# Minibinder variants against a Mangrovibacter DUF1795 protein

The target is a DUF1795 domain-containing protein from Mangrovibacter.

Target sequence: MKKSTRSEQATEAFTFSVSRSAASIDDKLHDVAASMIRELEESLADFRLNSFEIIDVDGLPAAELFYEFKSDNTPVHQKQTVLLLDDPVMGKKKVCYIGTCVGGYSESDIEQYRKMIRGIRFQHGK

Starting binder: RRIRIEIRPVIIDGELYLLFTIYEDGEELPIIAPLPPEELGDLEGVFRRNRRTIRIVLRNYRIQRRR

Structure prediction before any mutation:
């Protein structure tokens, strides 16, 4: 078995995704994030919340979750960045950005996730 | 129902990625993974290497979509 190089492991370990769903007009960011943490804790094996922060993404408040769990005995680390977006036509939406690292690649993968989050731009004022 | 996956390379902030677009029930779930340039000729191999991660992300999506 050929042991993978550092680049092969980093490539296999990191992905980035976006999830969108409807939200209630009365939803508050902190409450939505707490509900998400509960759902993840109930559904994921060996779930452990490492940190929770309110951050700014392109001028909007977002909840950033950093946690880990196991999938088929494989450790998985994830960050999610959750926003509530108000659209006068489409209504309130929950947007979740998800960075996933399978295995133990924490520092460079986390920086890659932050680069992607820093690059997000919303359509404001239109 | 069944899912569909489309695969294409993209460039984000000067870096090369492989975009997997998963279609389920009329919704799109985009997933990107780093794509080393030397692997441009073997996108199927890159997809295989990322299958487990893609399943993990899909599971997260379904958890969060159900409330």
């Amino acid at each position: 078995m050929k042991k993978s190089t550092r680049s092969e492991q980093a490539t296999e370990a990191f992905t980035f995704s976006v999830s969108r769903s409807a939200a209630s007009i009365d939803d508050k960011l902190h409450d939505v994030a707490a509900s998400m943490i509960r759902e993840l804790e109930e559904s994921l094996a060996d779930f452990r919340l490492n940190s929770f922060e309110i951050i700014d993404v392109d001028g909007l408040p977002a909840a950033e979750l950093f946690y880990e769990f196991k999938s088929d005995n494989t450790p998985v680390h994830q960050k999610q960045t959750v926003l509530l977006l108000d659209d006068p036509v489409m209504g309130k939406k929950k947007v979740c950005y998800i960075g996933t690292c399978v295995g133990g690649y924490s520092e460079s993968d986390i920086e890659q996730y932050r680069k992607m989050i820093r690059g997000i731009r919303f359509q404001h004022g239109k | 129902r069944r899912i569909r996956i489309e695969i294409r390379p993209v460039i984000i902030d000067g870096e090369l990625y492989l975009l997997f677009t998963i279609y389920e029930d009329g919704e799109e779930l985009p997933i990107i993974a780093p794509l080393p340039p030397e692997e441009l000729g073997d996108l199927e191999g890159v997809f295989r290497r990322n299958r487990r991660t893609i399943r993990i992300v899909l599971r997260n999506y379904r958890i969060q979509r159900r409330r």

Nothing here is measured in a lab: every structure and every outcome is a computed prediction.

## The binder's third strand

Pro34→Ala gives a binder predicted to bind more weakly than the starting design, which stays as the incumbent. The model cannot place either version on the target with confidence, so there are no reliable contacts to explain the difference.

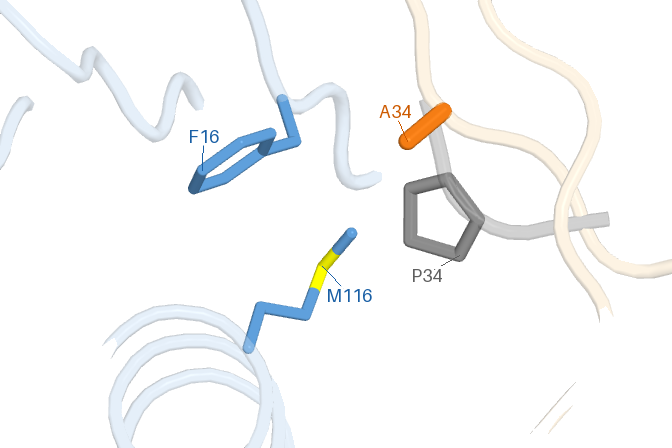
Binder Pro34→Ala near target Phe16 and Met116, the old binder laid onto the new pose, with the old side chain gray, the new one orange and target residues blue. The close-ups each come from a single predicted structure, whose polar contacts are dashed; the text goes by what most predictions agree on, which may be fewer bonds.

With Arg1→Gly + Pro30→Leu, predicted affinity rises sharply, and this variant becomes the incumbent. A defined pose appears, in which the backbone of binder Leu30 hydrogen-bonds to the backbone of target Val18, while Gly1 makes no lasting contact. Proline lacks a backbone NH and fits poorly in a β-strand, so removing it plausibly lets the two strands pair. Neither swap is tested alone, however, so the gain belongs to both together.

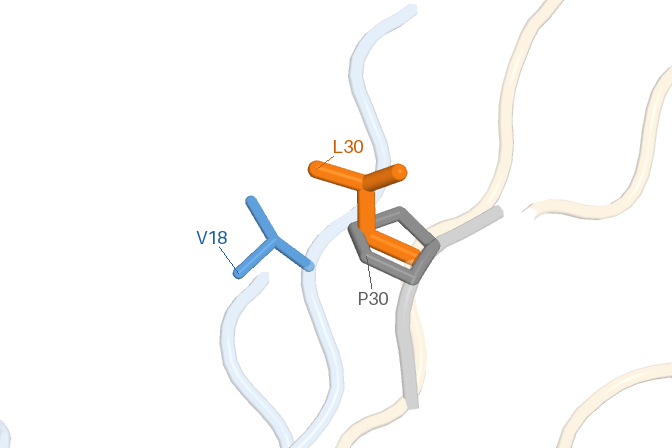
Binder Pro30→Leu beside target Val18.

## The helix face and a nearby loop

The modeled complex suggests that Asp13→Ser + Ile63→Val loosens binding, and both swaps are dropped. Binder Asp13, in a loop, only grazes target Lys115, and serine loses that contact. On the binder's helix, Ile63 lies against target Glu39, Leu40, Ser43 and Leu44, whereas the shorter valine reaches only Ser43. Lost nonpolar packing is a likely cause, though the loop swap may contribute.

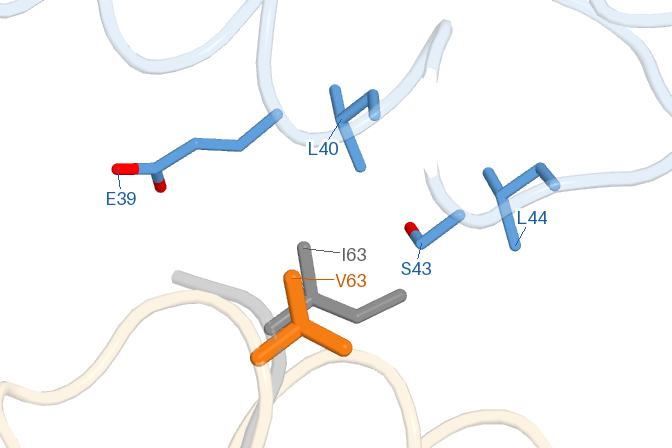
Binder Ile63→Val with target Glu39, Leu40, Ser43 and Leu44.

Variant Arg52→Leu shows a large loss in predicted affinity and is set aside. Binder Arg52 hydrogen-bonds to target Thr74 from the helix. Leucine is shorter, uncharged and unable to donate that bond, and the model no longer settles on a pose. The site appears to suit a long, polar side chain.

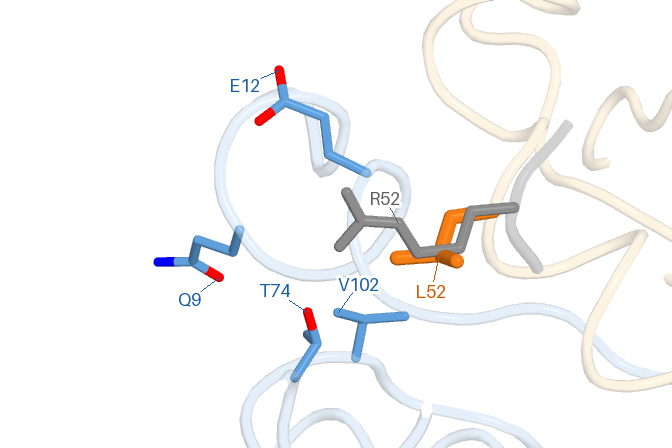
Binder Arg52→Leu with target Gln9, Glu12, Thr74 and Val102.

When Arg49→Tyr is introduced, predicted binding declines steeply, so the incumbent stands. Binder Arg49, also on the helix, only brushes target Glu12, yet with tyrosine the pose becomes uncertain. So faint a contact does not explain the loss. The positive charge might matter at a distance, or arginine might support the binder's own fold.

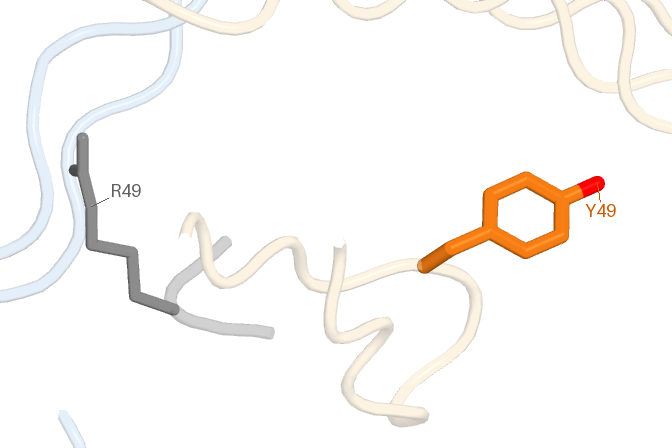
Binder Arg49→Tyr, the variant laid onto the earlier design's pose, with no target residue close enough to draw.

Ile56→Leu falls far short of the incumbent in the prediction and is not kept. Binder Ile56 nestles against target Phe69, Ser71 and Val76, and the leucine version has no dependable pose. The two side chains have the same size and similar hydrophobicity but branch at different carbons, which suggests that this patch selects for shape.

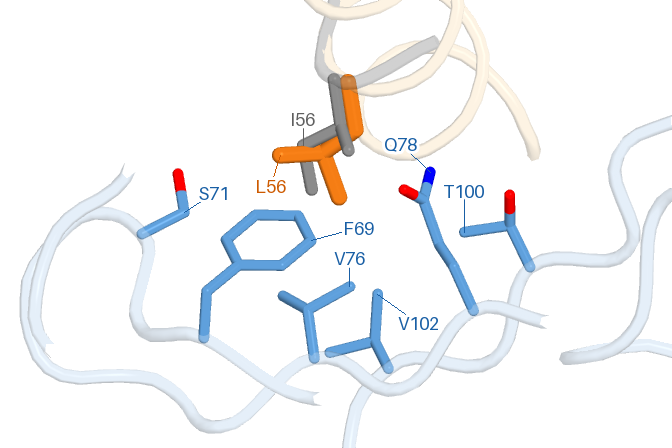
Binder Ile56→Leu with target Phe69, Ser71, Val76, Gln78, Thr100 and Val102.

## Strand, helix and loop positions

Leu29→Ile yields a binder predicted to bind more strongly, and it takes over as the incumbent. Binder Leu29, on the third strand, skims target Ser17, Val18 and Ser19, while isoleucine skims only the last two. A hydrogen bond from binder Thr53 to target Glu12 also disappears, so the contacts do not account for the gain. Isoleucine's general preference for β-strands may steady the pairing edge.

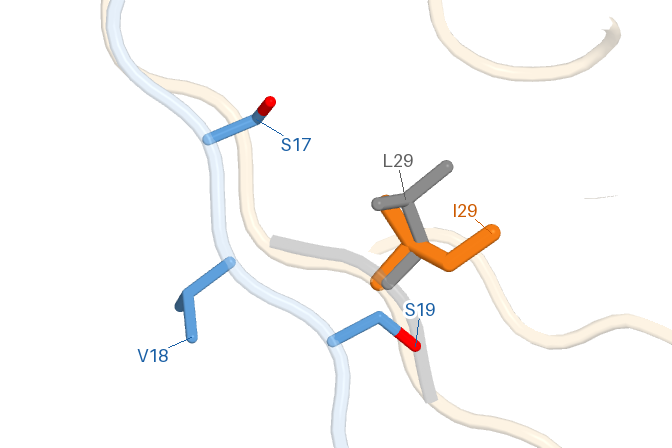
Binder Leu29→Ile with target Ser17, Val18 and Ser19.

As a result of Arg49→His + Gln64→Leu, computed affinity drops sharply, and neither swap is carried forward. Binder Arg49 has no persistent target contact in this incumbent. Gln64, late in the helix, rests on target Met36, hydrogen-bonds to Gln80 and makes a backbone hydrogen bond with Lys94. The variant cannot be placed reliably. Leucine lacks glutamine's hydrogen-bonding amide, but the effects of the two swaps cannot be separated here.

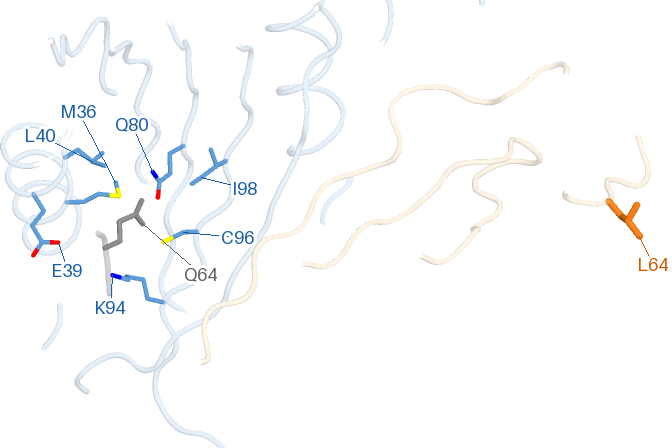
Binder Gln64→Leu, the variant laid onto the earlier design's pose, with target Met36, Glu39, Leu40, Gln80, Lys94, Cys96 and Ile98.

In the modeled complex, binder Glu39→Asp leaves binding about the same, and the incumbent keeps its glutamate. Neither acid holds a contact with the target from this loop, and the charge is conserved. The bond from binder Thr53 to target Glu12 returns without evident benefit.

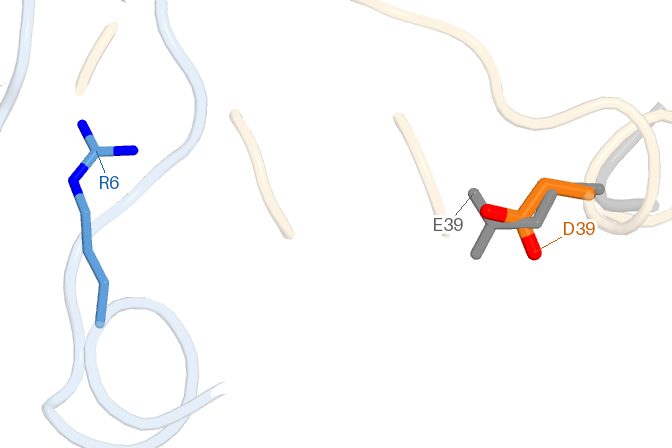
Binder Glu39→Asp near target Arg6.

Variant Thr53→Ser brings a predicted gain in affinity and becomes the incumbent. Threonine at this helix position lies against target Thr15 and Thr100, whereas serine hydrogen-bonds to Thr15. Shedding the methyl group may let the hydroxyl find a better angle, and serine is somewhat easier to accommodate in a helix. The third strand also engages more closely: binder Glu27 now leans on target Arg20 and forms a salt bridge with Lys93, and binder Ile29 settles onto target Ser19. A hydrogen bond from binder Arg66 to target Ser43 is lost.

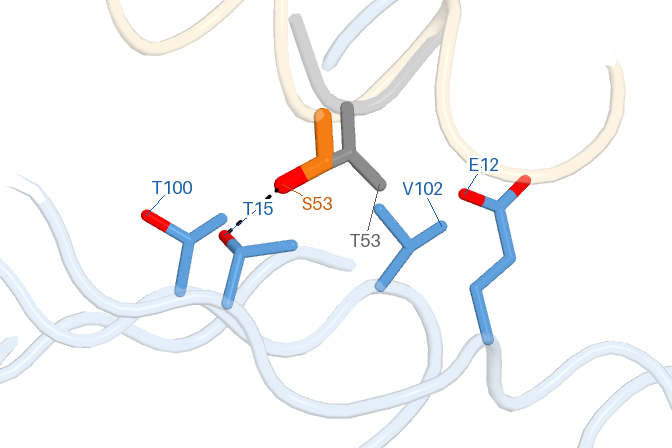
Binder Thr53→Ser with target Glu12, Thr15, Thr100 and Val102.

## The paired strand and the early helix

When Leu30→Ile enters the incumbent, predicted binding declines, so leucine stays. Both residues keep the backbone bond to target Val18 and sit against that valine. The changes lie elsewhere: binder Ile32 loses its packing on target Phe16 and Met116, and binder Ser53 its bond to target Thr15, although binder Ile63 gains target Leu40. Branching next to the backbone may shift the strand enough to disturb its neighbors.

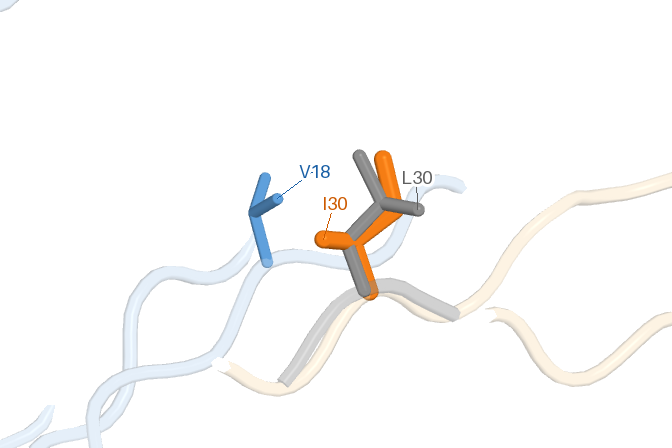
Binder Leu30→Ile beside target Val18.

Ile32→Leu performs about like the incumbent in the prediction and is not adopted. Either side chain rests on target Phe16 while the backbones hydrogen-bond, but leucine gives up target Met116. Binder Tyr17 also loses Met116, the salt bridge from binder Arg55 to target Asp72 goes, and binder Ile63 picks up target Leu40. The preserved pairing with Phe16 may be what matters most at this position.

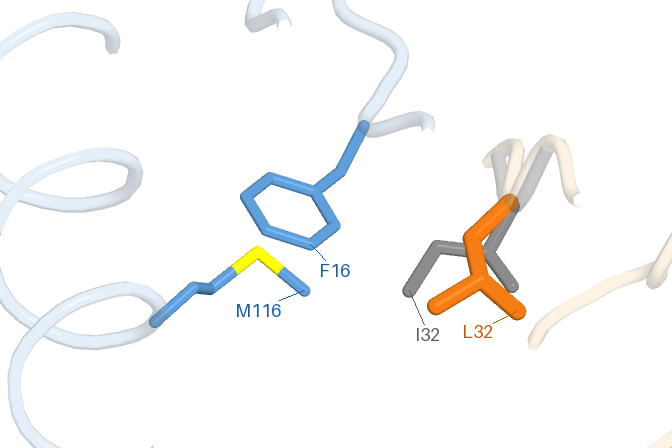
Binder Ile32→Leu with target Phe16 and Met116.

Arg49→His, now on its own, is predicted to bind far more weakly than the incumbent and is rejected. Arginine's only contact is a glancing one with target Glu12, yet histidine, like tyrosine, leaves the pose unresolved. The contacts again offer little explanation. This swap could have been enough to cause the earlier loss with Gln64→Leu, which leaves the importance of binder Gln64 open.

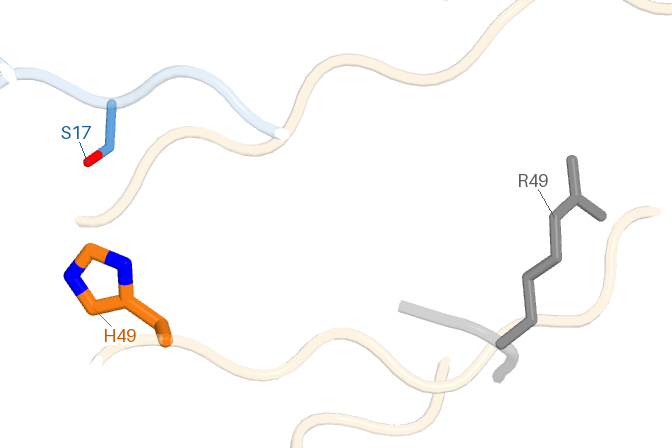
Binder Arg49→His near target Ser17, the variant laid onto the earlier design's pose.

With Leu30→Phe + Arg49→Ala, predicted affinity falls a long way, and the incumbent is unchanged. No clear pose remains, so neither binder Leu30's pairing with target Val18 nor Arg49's light touch on target Glu12 can be followed. Phenylalanine may crowd the strand edge, but given the other results at position 49, removing arginine could suffice.

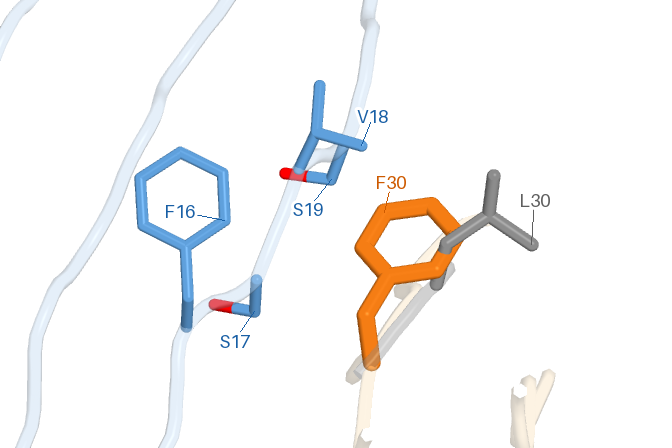
Binder Leu30→Phe, the variant laid onto the earlier design's pose, with target Phe16, Ser17, Val18 and Ser19.

## The helix against the target's sheet and helix

The model suggests that Arg49→Lys + Tyr61→Ile greatly loosens binding, and the pair is discarded. Binder Lys49 keeps the positive charge but has no stable target contact. Binder Tyr61 lies on target Ser19, and isoleucine adds Ile98, while binder Arg65 gains hydrogen bonds to target Ser19 and the Arg20 backbone. However, binder Glu27 loses target Arg20 and Lys93, and binder Ile29 comes off Ser19. The new helix contacts seem to come at the strand's expense, though either swap could be responsible.

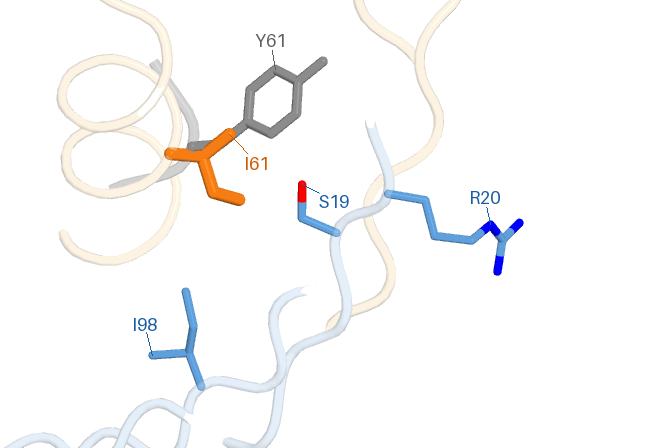
Binder Tyr61→Ile with target Ser19, Arg20 and Ile98.

Variant Asn60→Glu registers a large predicted loss in affinity and is not retained. Binder Asn60 hydrogen-bonds to target Gln78 and sits on Ile98. Glutamate keeps Gln78 and reaches Tyr67 and Leu40 but leaves Ile98. Meanwhile, binder Glu27 slips off target Arg20, and binder Ile63 off target Leu44. Burying a longer, charged side chain in these largely nonpolar surroundings probably costs more than the new hydrogen bond returns.

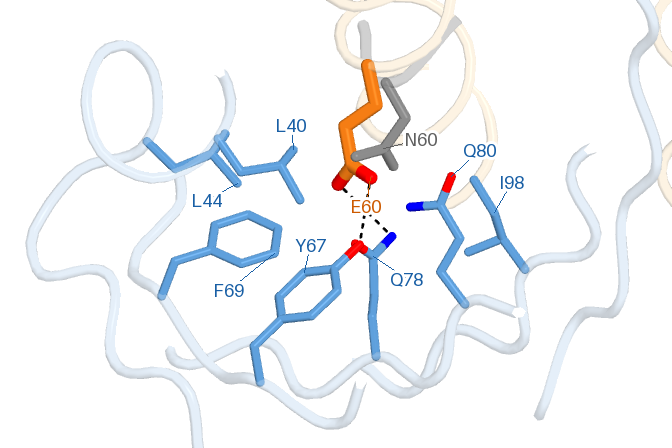
Binder Asn60→Glu with target Leu40, Leu44, Tyr67, Phe69, Gln78, Gln80 and Ile98.

When Val57→Ile + Tyr61→Phe is introduced, computed binding declines markedly, and the incumbent holds. Both new binder residues touch more of the target: position 57 adds Thr100 to Ser17, and position 61 adds Ser17, Val18, Cys96 and Ile98 to Ser19. Yet binder Glu27 and Ile29 lose the same contacts as in the Tyr61→Ile variant. Tyrosine may help helix and strand sit on the target together, but neither variant isolates it.

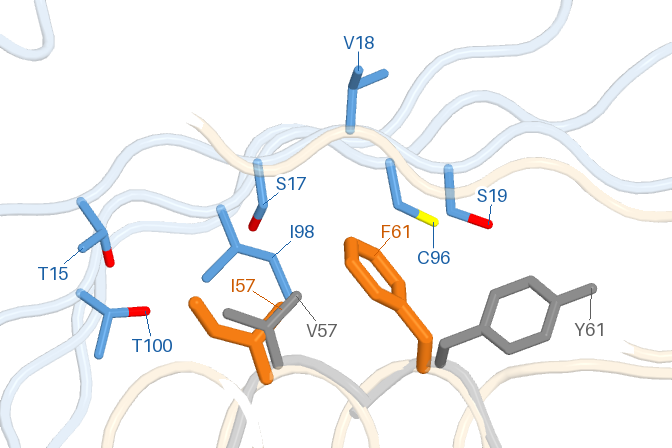
Binder Val57→Ile + Tyr61→Phe with target Thr15, Ser17, Val18, Ser19, Cys96, Ile98 and Thr100.

Arg59→Trp substantially underperforms the incumbent in the prediction and is dropped. Binder Arg59 donates a hydrogen bond to the backbone of target Ser43, whereas tryptophan only grazes Ser43 and Leu44. Binder Arg52 gains packing on target Thr74, but binder Ile63 loses target Leu44 and binder Glu27 loses target Arg20. A rigid ring seems a poor substitute for a flexible donor that can reach the target's backbone.

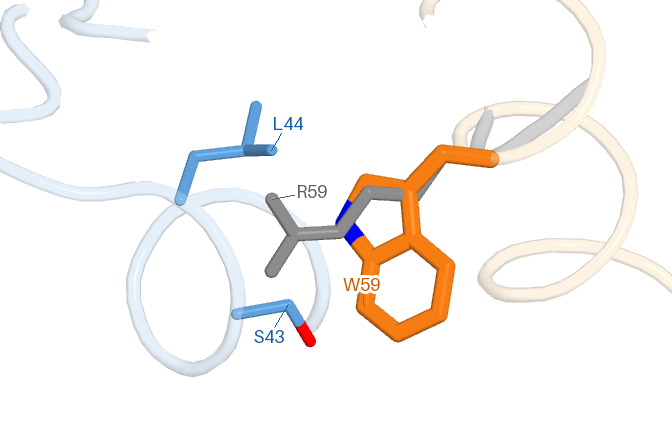
Binder Arg59→Trp with target Ser43 and Leu44.

## What the target wants from a binder

The best design carries Arg1→Gly + Leu29→Ile + Pro30→Leu + Thr53→Ser. It has a confidently modeled interface and is predicted to bind far better than the start.

Final binder: GRIRIEIRPVIIDGELYLLFTIYEDGEEILIIAPLPPEELGDLEGVFRRNRRSIRIVLRNYRIQRRR

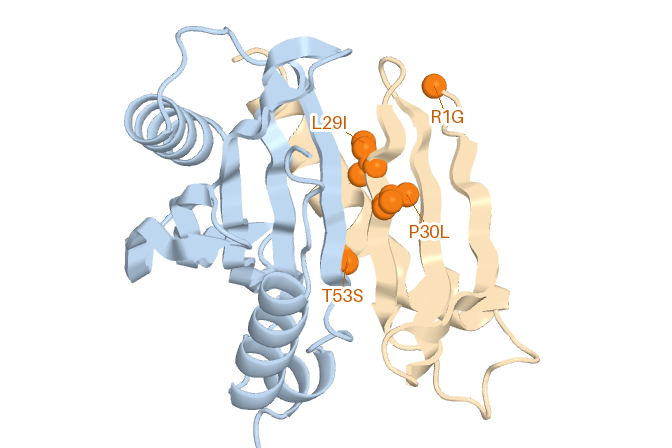
The whole final complex, with the target pale blue, the binder pale orange and the side chains that differ from the start as orange spheres.

The predictions favor a binder strand that pairs with the target's strand, backbone to backbone, through binder positions 30 and 32 and target Val18 and Phe16. Leucine is preferred at 30, either isoleucine or leucine serves at 32, and isoleucine is preferred at 29. In the final model, binder Glu27 extends this edge with a salt bridge to target Lys93, and binder Tyr17 hydrogen-bonds to target Gln112.

On the binder's helix, the predictions favor Ile56 against target Phe69 and Val76, a small hydroxyl at 53 for target Thr15, and a short, neutral amide at 60 for target Gln78. They also favor Arg52, which ends up paired with target Glu12, and Arg59, which reaches the backbone of target Ser43. Arg49 is worth keeping despite its minimal contact. Binder Val57, Tyr61, Ile63 and Gln64 also line the interface, though they are only ever changed alongside other residues.

The predictions argue against replacing the arginines at 49, 52 and 59, putting an acid at 60 and, less certainly, leaving proline in the pairing strand at 30. Isoleucine and leucine should not be assumed interchangeable. Extra helix contacts are no advantage in themselves, since they repeatedly accompany weaker predicted binding when the strand loses its hold near target Ser19 and Arg20.